# Substitutions at the interface of a minibinder with a putative RNA 2'-phosphotransferase

## The starting design

The starting design was a 63-residue minibinder that laid two helices against a putative RNA 2'-phosphotransferase from Aeromonas veronii, whose sequence here may be one domain of the protein.

Target sequence: MVDEKDFEKVSRVVSHALRHEPWLYELELGEQGWVTVDDLIKVLHRENSKWSDITTDTLVDMITASDKKRHEICDGKIRALYGTFCTEKTA

Starting design: MSPEYEKMKRIVYKFLKRNPVGEEEAGIVFLRMLKHGKKIGLSEKEVRLILNEVLEEIRRENQ

Computed backbone of the complex, before any changes:
């Protein structure tokens, strides 16, 4: 079971896949940026063997525990709420 | 066209359609695509063609 310290690492991979470089994860974004939670979970299992027990409930917990709403899950799909290509705005 | 070429093209198209980029940002996207493309067997020429085809298709769709 992934604990809260791992939530930050998982969240960074989820954001990177959905908001920045989906080709790196071979992840195809659907309409309005939606991907199936199953496809995202497969990505996460490949990224770190310690994450083999991540489920839909894990992702829901991660999103709910976050102070900032960056993602949403609906009907078995997940997307980032922000999808801009960002080159970091500060110096 | 190889399956890797077509898969990368689909993924990049769907991302850039939703996340438009300017000329400088396209250069960054190219370098990021190239890093992964080399790992999966795409040449630099193929990666450049993918990006150019995607950007041109999006441009046509926006007219």

All structures and effects on binding were predicted by computation, and none was measured in the laboratory.

The binder enclosed Pro22 and Trp23 of a target helix. Ile11, Val12 and Phe15 approached from its first helix, and Val29, Arg32, Met33 and His36 from its second. Alongside, binder Lys7, Arg10 and Lys14 formed salt bridges with a target loop carrying Glu26 and Glu28. Each round altered the best design so far, called the reference, and was compared with it.

## The surface around target Trp23 and Phe85

Round 1 changed binder Ile11 to Leu. Owing to this substitution, the predicted complex weakened, and the reference stood. Ile11 had rested against target Pro22, Trp23, Glu26, Leu27 and Glu28, whereas leucine missed Pro22 and Leu27. Binder Arg32 also left target Trp23, and new contacts by binder Phe15 and Arg18 did not compensate. Since the two side chains are equal in size, isoleucine's branch near the backbone probably fitted this surface better.

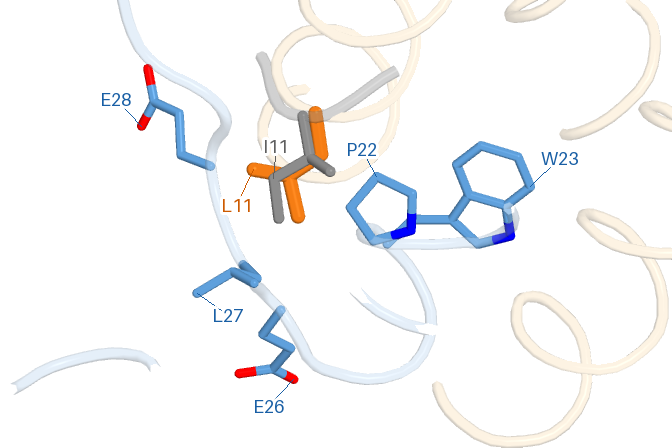
Binder Ile11 to Leu, with the old side chain in gray, the new one in orange, and target Pro22, Trp23, Glu26, Leu27 and Glu28 in blue. Each close-up shows one of several predicted models, with close polar atoms joined by dashes; the text goes by what most predictions agree on, which may be fewer bonds.

Round 2 took binder Ile28 to Lys, and the predicted direction of binding was level, so the reference was kept. Ile28, on the second helix, had touched target Phe85, while lysine found no steady partner. That hydrophobic contact appeared to contribute little.

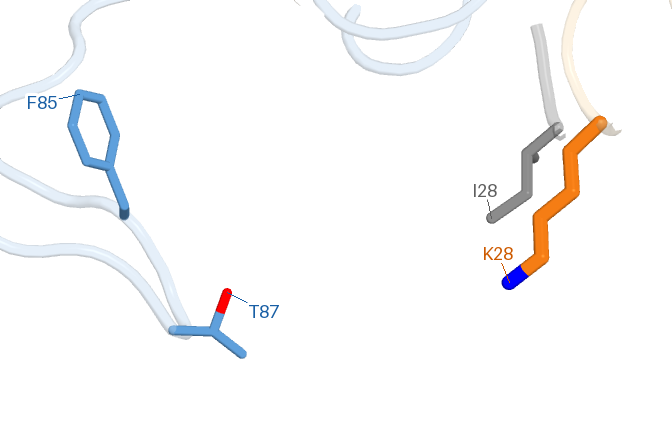
Binder Ile28 to Lys, with target Phe85 and Thr87.

In round 3, binder Phe15 to Trp pushed predicted binding downward and was not retained. Phe15 had lain against target Arg19, His20, Pro22, Trp23 and Phe85. Tryptophan hydrogen-bonded to the Arg19 backbone but gave up the packing against Arg19 and Phe85, which suggested that the larger ring sat less well.

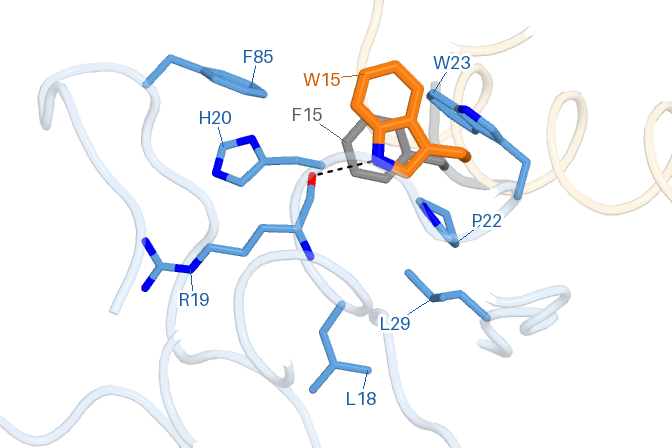
Binder Phe15 to Trp, with target Arg19, His20, Pro22, Trp23 and Phe85.

## The acidic loop and the adjoining target helix

Under the round 4 variant, binder His36 to Lys, interaction with the target was predicted to be favored, and this design became the reference. His36 had touched target Trp23 and Leu24 and hydrogen-bonded to the Trp23 backbone. Lysine kept both neighbors, moved the hydrogen bond to the Leu24 backbone and added a salt bridge with target Glu26. Its long, positively charged side chain probably suited a site where hydrophobic and acidic residues meet.

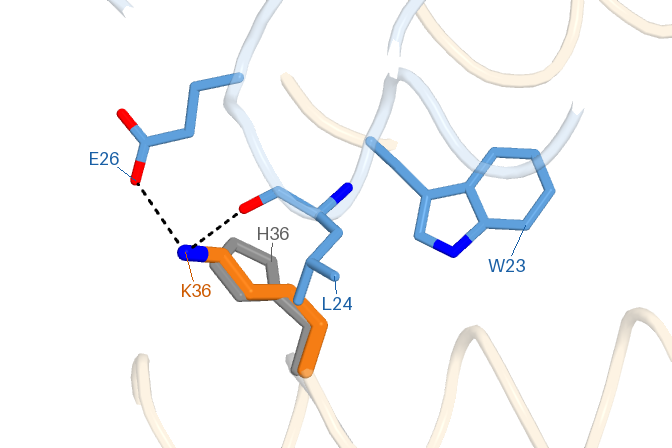
Binder His36 to Lys, with target Trp23, Leu24 and Glu26.

With binder Lys14 to Ser in round 5, the modelled complex stayed about as strong as before, and the reference did not change. A salt bridge with target Glu28 gave way to contact with target Leu29 and a hydrogen bond to its backbone. The two ways of holding the loop seemed roughly equivalent.

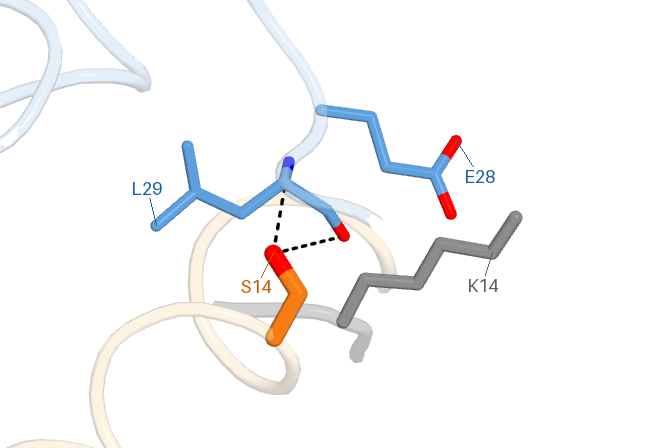
Binder Lys14 to Ser, with target Glu28 and Leu29.

Round 6 repeated binder Phe15 to Trp, now with Lys36 present, and the predicted direction was downward. Tryptophan again exchanged packing against target Arg19 for a backbone hydrogen bond, apparently a poor trade. Phe15 stayed.

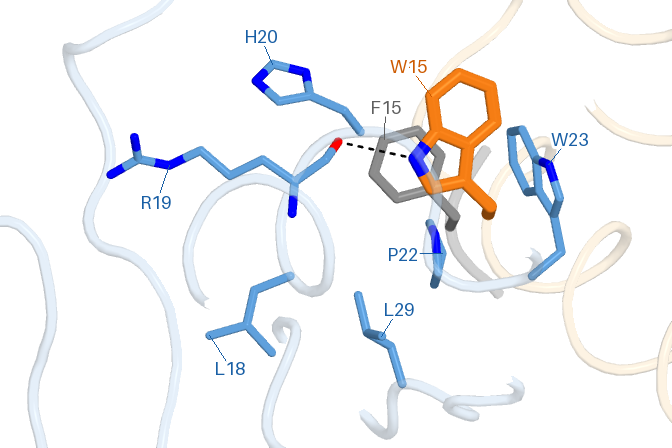
Binder Phe15 to Trp, with target Arg19, His20, Pro22, Trp23 and Leu29.

## Contacts from target Arg19 to Glu26

Round 7 combined binder Phe15 to Tyr with Arg32 to Pro. The pair pushed predicted binding sharply downward and was dropped. In the reference, Phe15 covered target Arg19, His20, Pro22 and Trp23, while Arg32 lay against target Trp23 and formed a salt bridge with target Glu21. The variant could not be placed reliably, so its contacts were unknown. Proline tends to disrupt helices and tyrosine adds a polar hydroxyl, but their effects could not be separated.

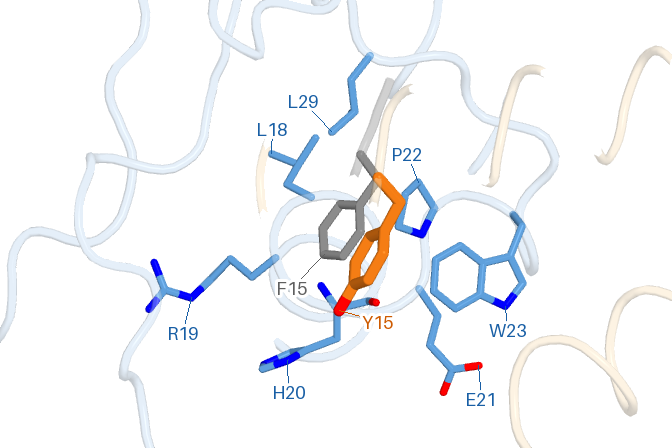
Binder Phe15 to Tyr, overlaid on the reference pose near target Arg19, His20, Pro22 and Trp23.

Under binder Arg32 to Met, in round 8, the predicted interaction was strongly disfavored, and the reference stood. No dependable binding arrangement emerged. Methionine offers a long side chain but no charge, so the loss of a positive group near target Glu21 was a plausible cause.

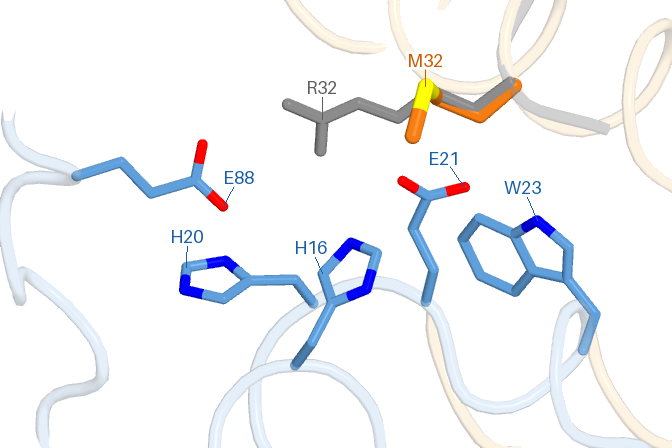
Binder Arg32 to Met, overlaid on the reference pose near target His20, Glu21, Trp23 and Glu88.

Round 9 paired binder Phe15 to Met with Val29 to Gly. Owing to these substitutions, the predicted complex weakened greatly, and neither was kept. The binder's position became uncertain. Methionine removed the aromatic ring beside target Pro22, and glycine, which also favors helices poorly, removed a side chain that had touched target Trp23. Either or both could have been responsible.

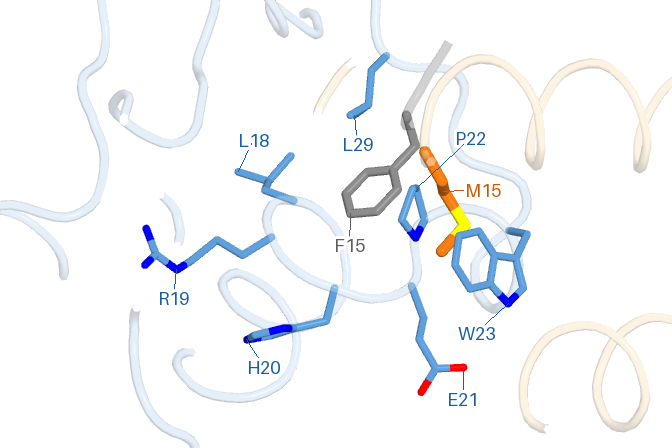
Binder Phe15 to Met, overlaid on the reference pose near target Arg19, His20, Pro22 and Trp23.

Round 10 took binder Arg32 to His, and the predicted direction was steeply downward, so Arg32 remained. There were no trustworthy new contacts to examine. Histidine is shorter than arginine and mostly neutral, consistent with a need for reach and positive charge near target Glu21.

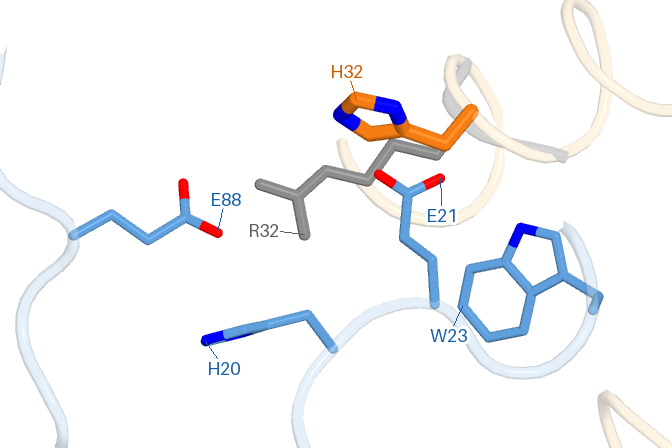
Binder Arg32 to His, overlaid on the reference pose near target His20, Glu21, Trp23 and Glu88.

In round 11, binder Phe15 to Val drove predicted binding far downward and was discarded. The variant had no well-defined placement. Valine was probably too small to span the surface from target Arg19 to Trp23 that the phenyl ring had covered.

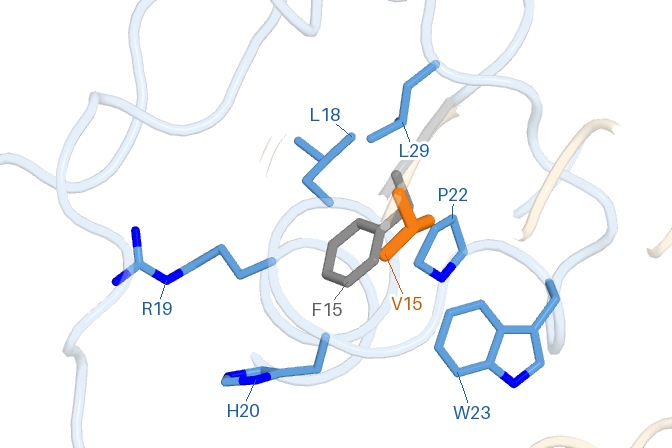
Binder Phe15 to Val, overlaid on the reference pose near target Arg19, His20, Pro22 and Trp23.

Under the round 12 variant, binder Lys7 to Tyr, the computed interaction was heavily disfavored, leaving the reference in place. Lys7 had lain along target Glu26 and formed a salt bridge with it. Tyrosine cannot supply that charge, which may explain the loss, although the modelled complex was too uncertain to confirm this.

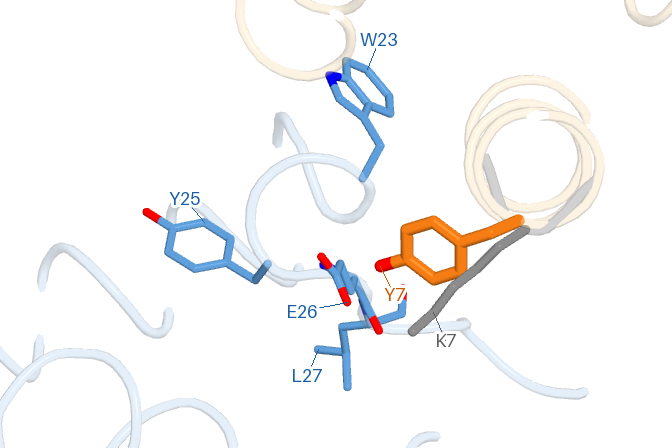
Binder Lys7 to Tyr, overlaid on the reference pose near target Trp23, Tyr25, Glu26 and Leu27.

Round 13 joined binder Lys7 to Tyr with Phe15 to Ile. Owing to the pair, the predicted complex was much weaker, and both were dropped. Again the binder could not be positioned with confidence. Tyr7 alone had already caused a large loss, so this round revealed little about isoleucine in place of the ring.

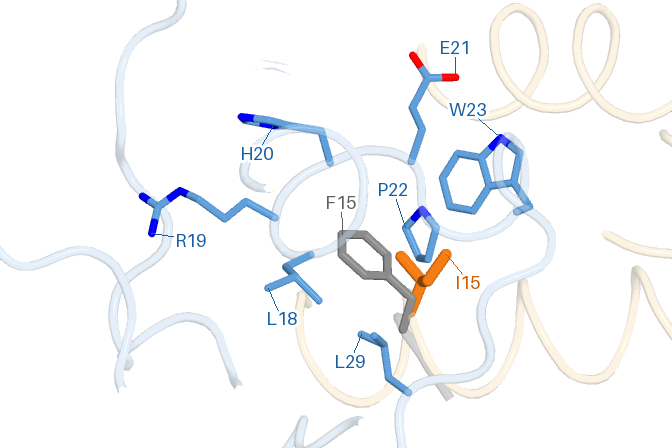
Binder Phe15 to Ile, overlaid on the reference pose near target Arg19, His20, Pro22 and Trp23.

## The loop from target Leu29 to Gly33 and the neighboring sites

Round 14 combined binder Arg18 to Asn with Lys36 to Arg. The predicted direction was about level, and the reference was kept. Arg18, late in the first helix, had touched target Gln32 and Gly33 and hydrogen-bonded to the Gln32 backbone, but lay near the like charge of target Arg79. Asparagine removed that charge and bonded to the backbone of target Gly30, Gln32 and Gly33. Binder Arg36 retained the salt bridge with target Glu26 but lost the hydrogen bond to target Leu24. The substitutions may each have been neutral, or may have offset one another.

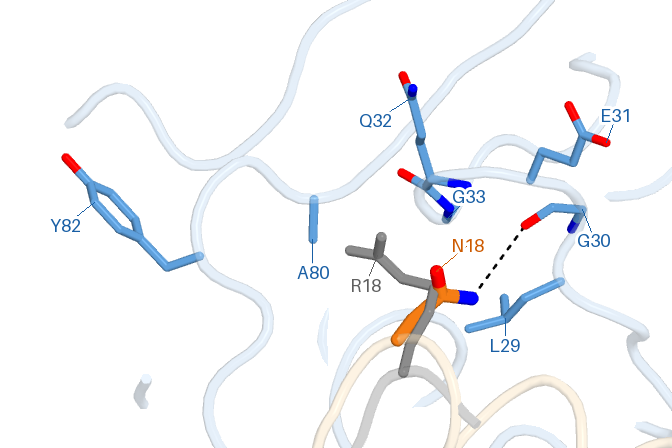
Binder Arg18 to Asn, with target Gly30, Gln32 and Gly33.

In round 15, binder Lys14 to Ser together with Arg32 to Lys pushed predicted binding upward, and both entered the reference. Ser14 again traded the salt bridge with target Glu28 for a hydrogen bond to the backbone of target Leu29. Lys32 stayed against target Glu21, without arginine's salt bridge or its contact with target Trp23. Because Ser14 alone had made little difference, the gain probably depended on Lys32, by itself or in combination. The contacts did not explain it.

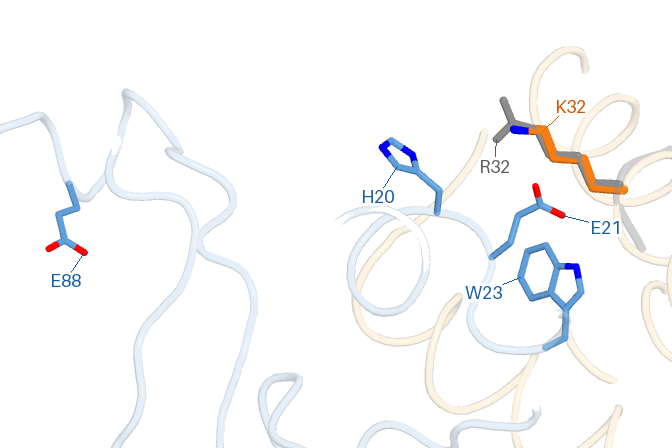
Binder Arg32 to Lys, with target His20, Glu21, Trp23 and Glu88.

Under binder Phe15 to Trp, applied to this reference in round 16, the predicted interaction was disfavored, and Phe15 was retained. Tryptophan bonded to the backbone of target Arg19 but lost packing against target Arg19, His20 and Leu29. Binder Ser14 also lost its packing against Leu29. A new salt bridge between binder Lys32 and target Glu21 apparently could not make up for the poorer fit.

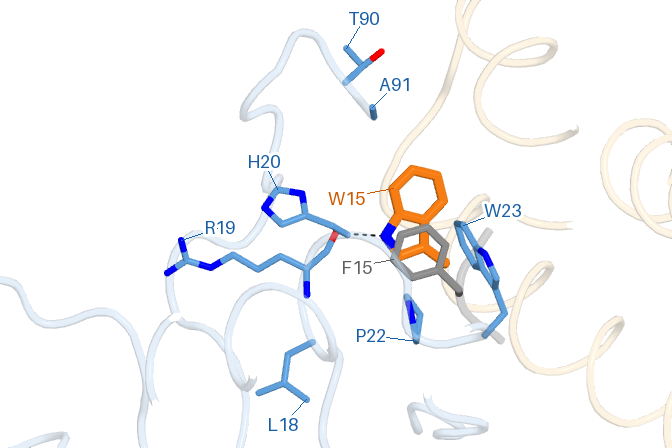
Binder Phe15 to Trp, with target Arg19, His20, Pro22 and Trp23.

Round 17 changed binder Arg18 to Leu. Owing to this substitution, the predicted complex strengthened, and the variant became the reference. Arg18 had by now been touching target Gln32, Gly33 and Tyr82, with hydrogen bonds to Tyr82 and the Gln32 backbone. Leucine gave up those bonds and settled against target Leu29 and Gln32. It probably extended the hydrophobic cover that binder Phe15 already gave Leu29.

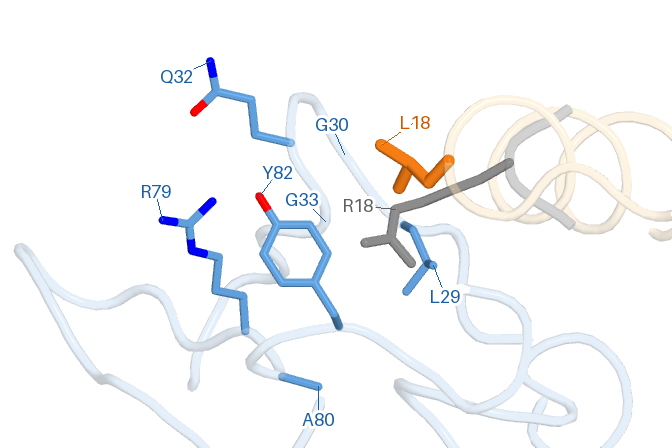
Binder Arg18 to Leu, with target Leu29, Gln32, Gly33 and Tyr82.

## The interface as a whole

The best design carried Lys14 to Ser, Arg18 to Leu, Arg32 to Lys and His36 to Lys. It was predicted to bind far better than the starting design, with a confidently modelled interface.

Final design: MSPEYEKMKRIVYSFLKLNPVGEEEAGIVFLKMLKKGKKIGLSEKEVRLILNEVLEEIRRENQ

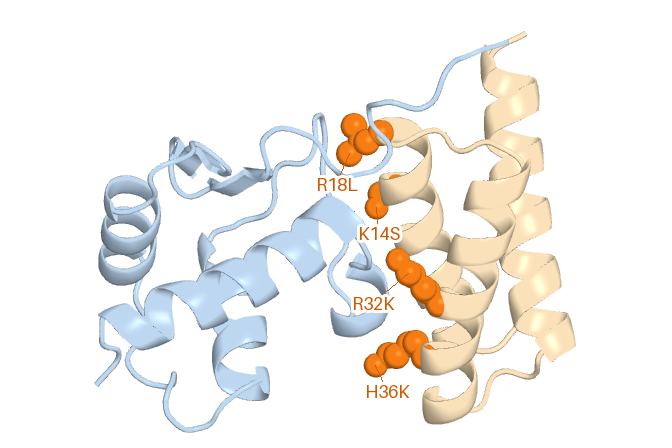
The final complex, with the target in pale blue, the binder in pale orange and the side chains that differ from the start as orange spheres.

For this target, the predictions favored a closely fitted hydrophobic center around target Pro22 and Trp23, built from binder Ile11 and Phe15 and supported by Val12, Val29 and Met33, none of which three was varied alone. They favored long, positive side chains around that center, with binder Lys7 and Lys36 at target Glu26 and binder Lys32 at target Glu21. Binder Arg10, never varied, paired with target Glu28. Beside target Leu29, leucine was preferred to arginine at binder position 18, and serine was accepted at position 14.

The predictions argued against leucine at binder position 11, tryptophan or valine at 15, tyrosine at 7, and methionine or histidine at 32. Proline at 32 and glycine at 29 also looked risky, although each was tried only in a pair. At positions 15 and 18, well-fitted hydrophobic contact appeared to count for more than additional hydrogen bonds.